Sequence changes in a minibinder against a muconolactone isomerase domain

The target was a bacterial muconolactone isomerase domain-containing protein.

Target sequence: MRMMVRFSFAGEEANDLIRSGEIAKVLQMIMEDLKPEAAYFYPEGGDRAGMMVVDMKESSQLAEIAEPFFMGLNATVEMTPVMTAEDLQKGMANMQRIVDKYG

Starting binder sequence: NPDISKKADNLFALRLARESYNVLLKLAEEVDPDLYELELSVRVEKGSDGLLTIPVILKIRRRKS

Predicted structure:
């Protein structure tokens, strides 16, 4: 199942230069471990934030996916299921057929 | 008929929201509440065009020890 993992870590005074170098190393380790199909990083409201799209095969993987962000970045994590454009179009087309027939 | 197409789009958005909620609820049930704080949120947003957007998000925090 395709899961979008959004993370942010609040540095209310995020001006620690040593921490900045360690953050880059941790993010690289996370990328190597999770092997996301997509990853983007951006500032958000004074936080450092990002998103990764990962394949979650089992619900038991929640801690495995989230803990690198907790332990490595002291981050918050948000998860939401996502669809490809193909999946989205198939689902919408199927719903259109149902509405046309029964609606 | 654009009214039928909007109906189909809104029904799909609702079905997707239900499926997302059920998946995230199952994940939330499997974690140790002594280790994690969880917030599962659903928001129903209606645009000026009458189309629904329904974000469903599981927020996860590790409890401080």

All structures and binding outcomes here were predicted rather than measured, and experiments might show otherwise.

Trial 1 made the change L27M in the binder's helix, and predicted affinity increased. Leucine had rested against target M56, S59 and L62. Methionine kept these neighbors and also reached target M3, so a longer, flexible hydrophobic chain probably suited this largely nonpolar patch. This design became the template, the best so far and the basis for further changes.

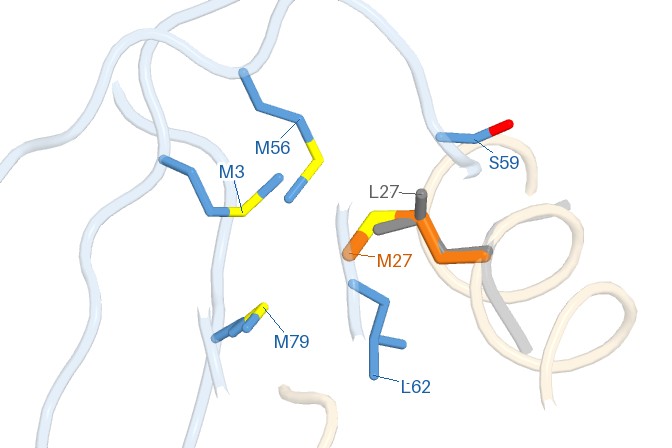
L27M beside target M3, M56, S59, L62 and M79, with the old side chain gray, the new one orange and target residues blue. Dashes in these pictures mark polar contacts in a single prediction; the text follows the consensus of the predictions, so the two can differ.

Trial 2 tested L58I in the binder's third strand, which was predicted to be damaging. Isoleucine kept the backbone hydrogen bond with target M79 and added packing against it, but binder L24 lost contact with target M3. Branching nearer the backbone may have disturbed the adjacent packing. L58 stayed.

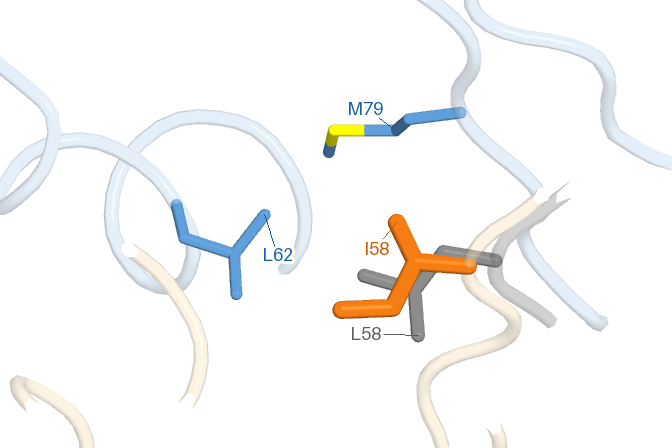
L58I with target L62 and M79.

In trial 3, S5N, in the binder's N-terminal loop, was predicted to be tolerated, with no gain. Both serine and asparagine only grazed target Q96, and the template was unchanged.

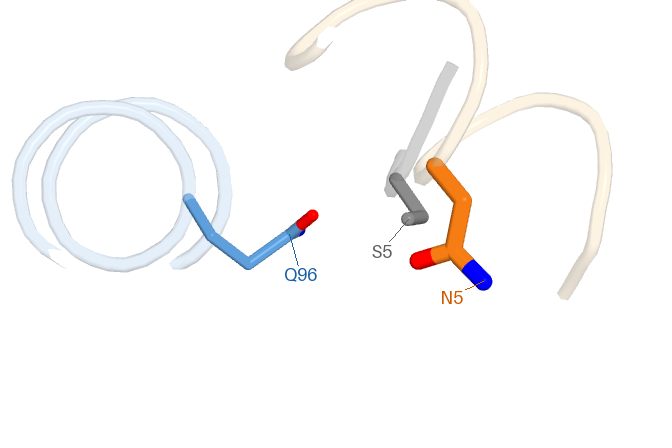
S5N near target Q96.

Predicted affinity decreased with M27T in trial 4. Threonine still met target M56, S59 and L62, but both it and binder L24 were out of contact with target M3. A short, partly polar side chain probably filled this patch less well, and M27 was retained.

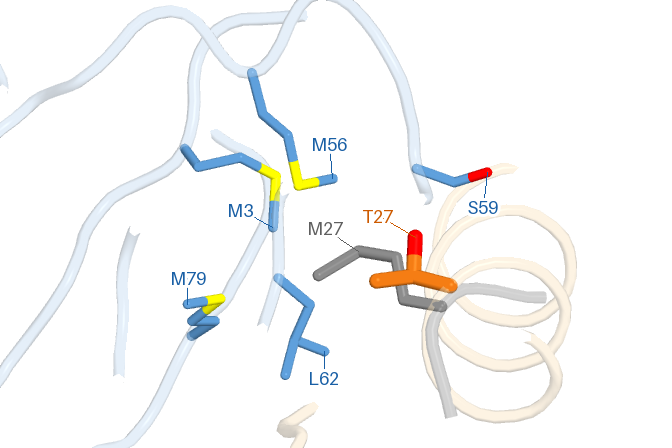
M27T among target M3, M56, S59, L62 and M79.

Trial 5 introduced F12E in the binder's helix, and predicted affinity decreased sharply. The phenylalanine ring had lain against target M83, L88, G91, M92 and M95. The variant could not be placed reliably on the target, so its contacts were unknown. Replacing a large ring with a charge in such hydrophobic surroundings was the likely cost. F12 stayed.

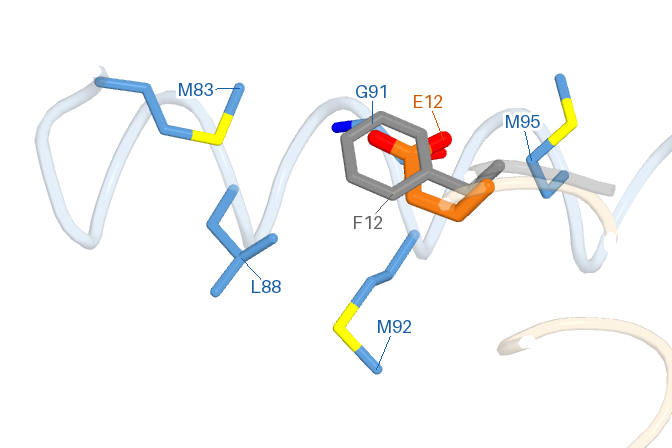
The site of F12E, with target M83, L88, G91, M92 and M95.

Trial 6, S5E, left predicted affinity about the same. Glutamate, like serine, made only marginal contact with target Q96, suggesting that little depended on this side chain. The change was not kept.

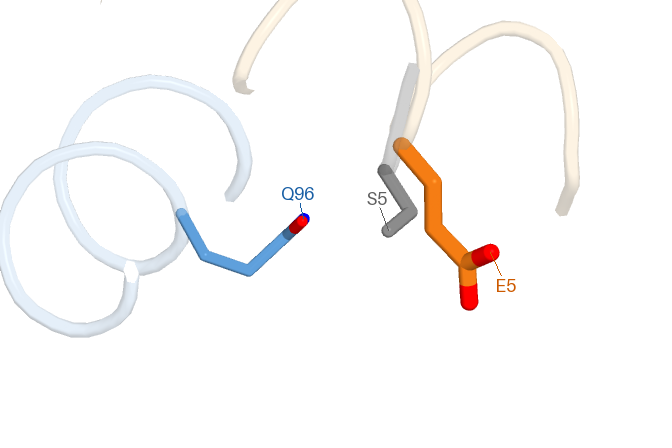
S5E beside target Q96.

Trial 7 placed L16F in the binder's helix and was predicted to be advantageous. Leucine had contacted target M83, whereas phenylalanine also covered P81 and V82. The broader ring appeared to make fuller use of this nonpolar stretch, and F16 joined the template.

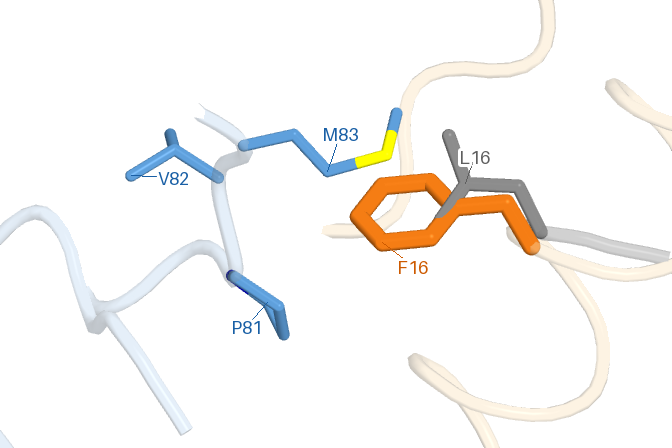
L16F with target P81, V82 and M83.

In trial 8, M27D was predicted to be damaging. Aspartate kept the contacts with target M56, S59 and L62 and added a hydrogen bond to S59, while binder L58 gained target L62. However, binder K26 lost its contact with target S59, and binder E30 lost its hydrogen bonds to target S59 and the S60 backbone. A short, charged group probably suited the patch poorly and unsettled its polar rim. M27 was retained, although in this template it no longer reached target M3.

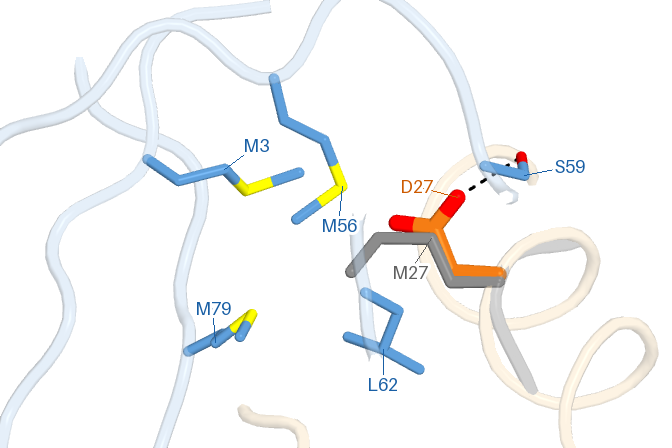
M27D among target M3, M56, S59, L62 and M79.

Trial 9 tried L11E in the binder's helix, with essentially no change in predicted affinity. Glutamate lay against target M95 as leucine had, and binder R15 gained contact with the same residue. Glutamate's methylene groups may have supplied enough packing here. The template kept L11.

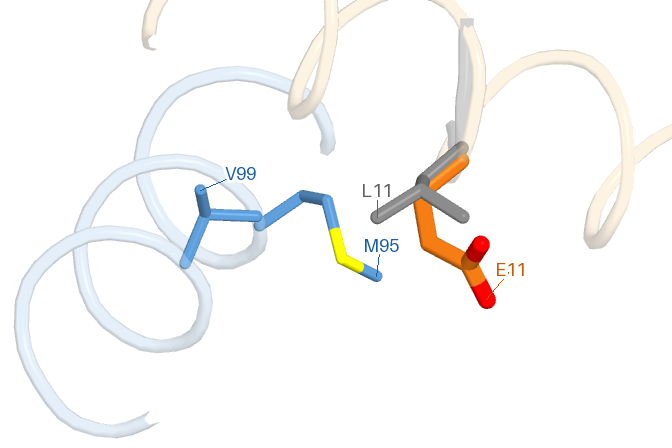
L11E near target M95 and V99.

Trial 10 combined K26Q, L58F and R62M, and was predicted to be severely damaging. In the template, binder K26 had touched target S59, binder L58 had paired with the backbone of target M79, and binder R62 had lain against target F70 and E67, forming a salt bridge with the latter. No dependable bound arrangement emerged for the variant. Removing the salt bridge or crowding position 58 could have contributed, but the effects could not be separated. None was kept.

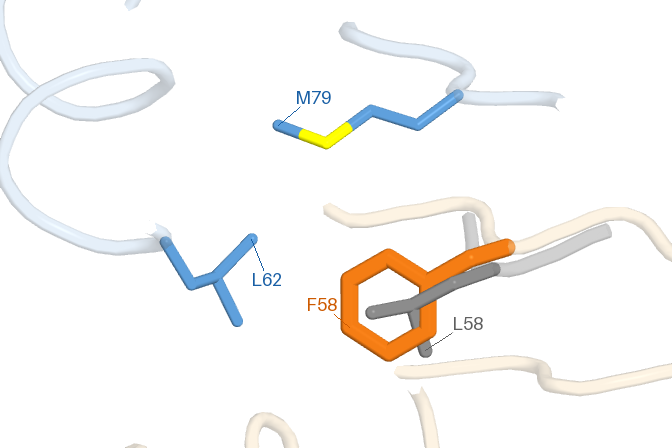
The site of L58F, with target L62 and M79.

With D9A in trial 11, predicted affinity increased. Both residues at this helix position only brushed target M92. Nearby, binder I4 gained packing against target M92 and A93, and the binder's S5 formed a backbone hydrogen bond to target Q96, while binder A8 lost target V99. The benefit seemed indirect, perhaps from the N-terminal loop settling closer to the target. A9 entered the template.

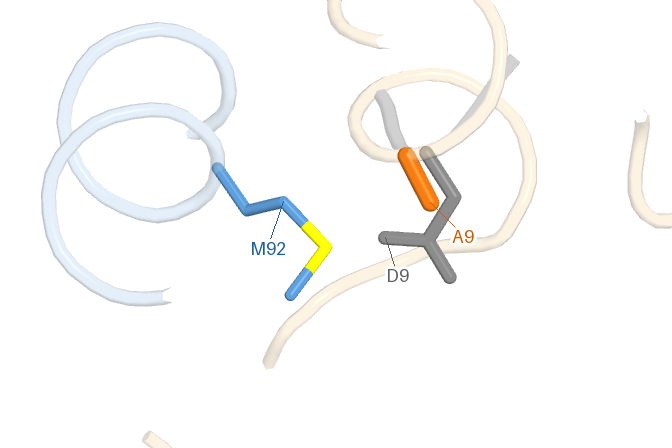
D9A near target M92.

Trial 12 made the change I60L in the binder's third strand, and predicted affinity decreased. Leucine preserved the backbone hydrogen bond with target V77 and the contacts with target L62 and F70, but traded packing on M79 for V77. Binder M27 and L58 gained target M3 and L62, respectively, without making up the difference. Isoleucine's shape apparently fitted better, and it stayed.

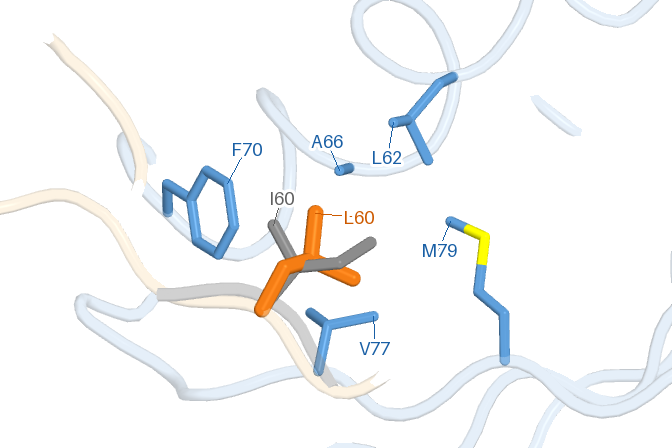
I60L with target L62, A66, F70, V77 and M79.

Trial 13 brought together A9L, L24V and I57V, a set predicted to be damaging. Binder L9 now packed against target M92, and V57 in the binder's strand still met target E78. In the helix, V24 kept target P81 but lost M3, which binder M27 picked up. Binder I4 also lost target A93. Either loss might have mattered, but no single change could be blamed, and the set was dropped.

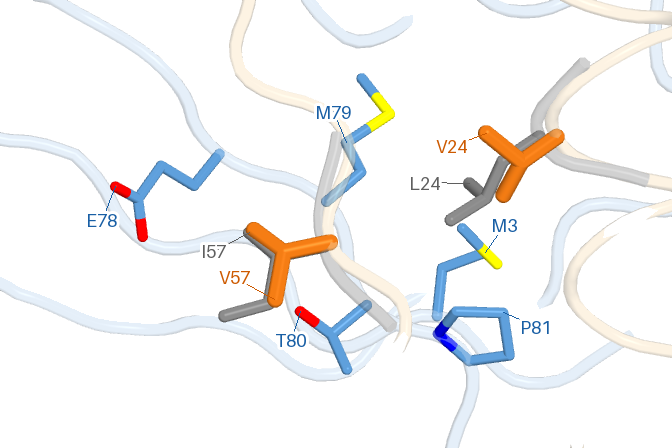
I57V and L24V with target M3, E78, M79, T80 and P81.

Predicted affinity decreased greatly with L58Y in trial 14. Tyrosine kept the backbone pairing with target M79 and added packing against M3, M79 and P81. Gains elsewhere included a salt bridge from binder K59 to target E78. Yet binder L24, K26 and V31 lost target M3, S59 and L62, respectively. The bulky ring may have won its contacts by displacing the helix. L58 remained.

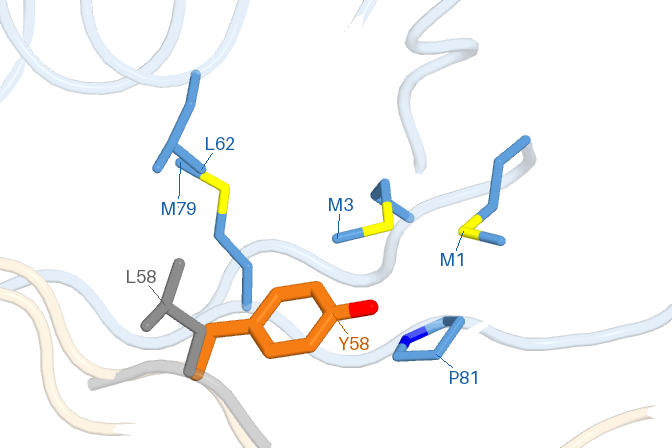
L58Y among target M1, M3, L62, M79 and P81.

Trial 15 combined D3P, E19R and V31A, and was predicted to be advantageous. In the binder's loops, P3 skimmed target Q96 as aspartate had, and A31 largely gave up valine's contact with target L62. In the helix, R19 lay against target M1, which glutamate had scarcely reached. Binder Y36 gained target L62 and binder I60 gained target V77, while binder E30 lost packing against target S59. Arginine's longer chain may have helped, but no change was tested alone. All three entered the template.

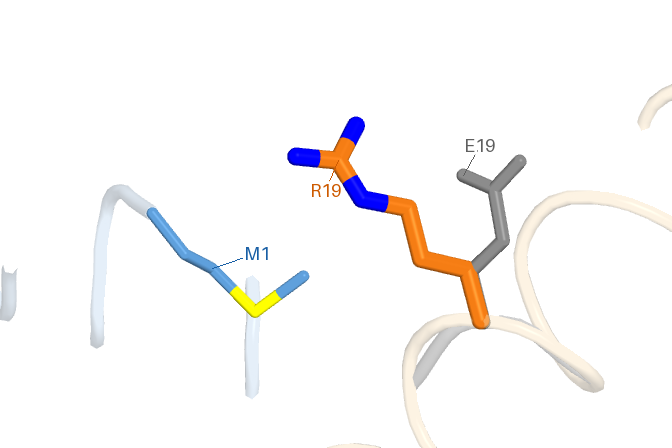
E19R beside target M1.

In trial 16, L24H decreased predicted affinity. Histidine kept leucine's contacts with target M3 and P81, and added packing and a hydrogen bond to the backbone at target M79. Binder E30 gained packing against target S59 and S60, but binder Y36 lost target L62. Burying a polar ring among nonpolar residues probably cost more than the hydrogen bond returned. L24 stayed.

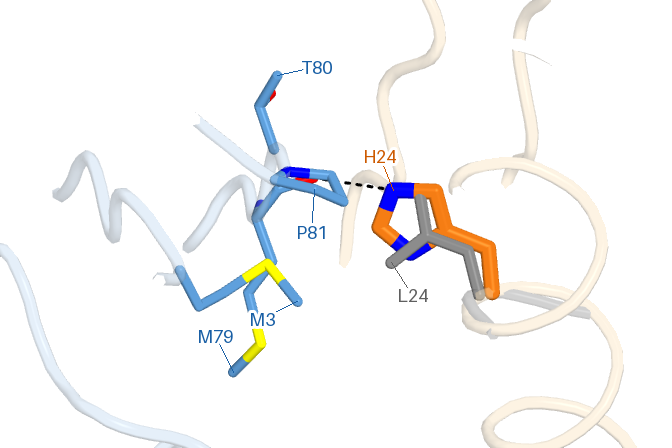
L24H with target M3, M79, T80 and P81.

Trial 17, S20L in the binder's helix, was predicted to be highly damaging. Leucine touched target P81 as serine had, but binder F16 lost target P81 and V82, and binder R19 lost target M1. The larger side chain probably held this part of the helix away from the surface. S20 was retained.

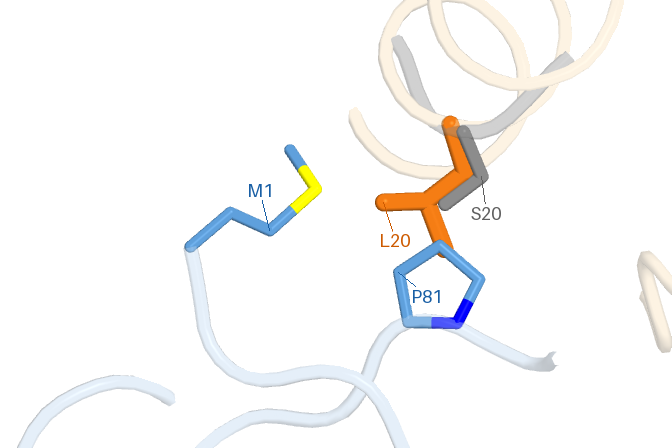
S20L near target M1 and P81.

Trial 18 joined I4V, L24H and M27V, and predicted affinity decreased steeply. Binder V4 kept target M92 but lost A93. Binder H24 again bonded to the backbone of target M79 but lost M3, and binder V27 lost target M56. Binder K26 and Y36 also lost target S59 and L62, respectively. Thinner hydrophobic packing at several sites was a plausible cause, though each change's share was unresolved. The set was dropped.

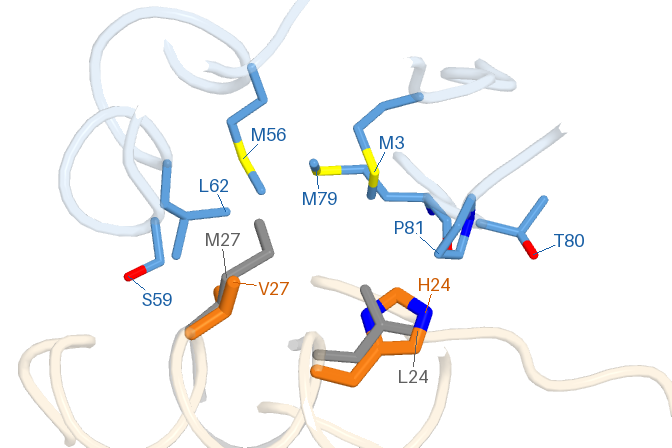
M27V and L24H with target M3, M56, S59, L62, M79, T80 and P81.

The best design overall was the template from trial 15, carrying D3P, D9A, L16F, E19R, L27M and V31A. Its predicted binding was far better than that of the starting design, and its interface was modelled with confidence.

Final binder sequence: NPPISKKAANLFALRFARRSYNVLLKMAEEADPDLYELELSVRVEKGSDGLLTIPVILKIRRRKS

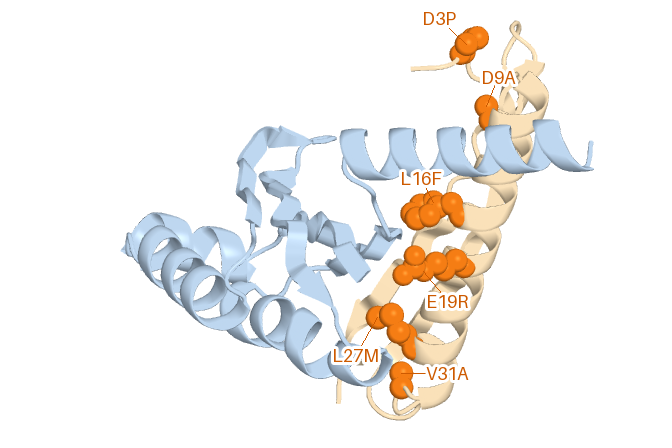
The final complex, with the target pale blue, the binder pale orange and side chains that differ from the start as orange spheres.

For this target, the predictions favored a binder helix presenting large hydrophobic side chains to a methionine-rich surface. Aromatic rings suited binder position 12, against target M83, L88, M92 and M95, and position 16, over target P81 to M83. Leucine was preferred at binder position 24, beside target M3 and P81, and methionine at 27, beside target M56 and L62. Position 20 appeared to need a small residue. Alanine was favored over aspartate at 9, while P3, R19 and A31 were supported only as a group. Binder positions 5 and 11 tolerated the polar replacements tried.

Along the binder's strand, the predictions favored L58 and I60, paired through the backbone with target M79 and V77, and even swapping leucine and isoleucine was unfavorable. The best design also kept polar links from binder E30 to target S59 and S60 and from binder Y36 and R62 to target E67, although none of these binder residues was changed alone. The predictions argued against negative charge at binder positions 12 and 27, short side chains at 27, a polar ring at 24, and extra bulk at 20 or 58, even where the new residue gained contacts of its own.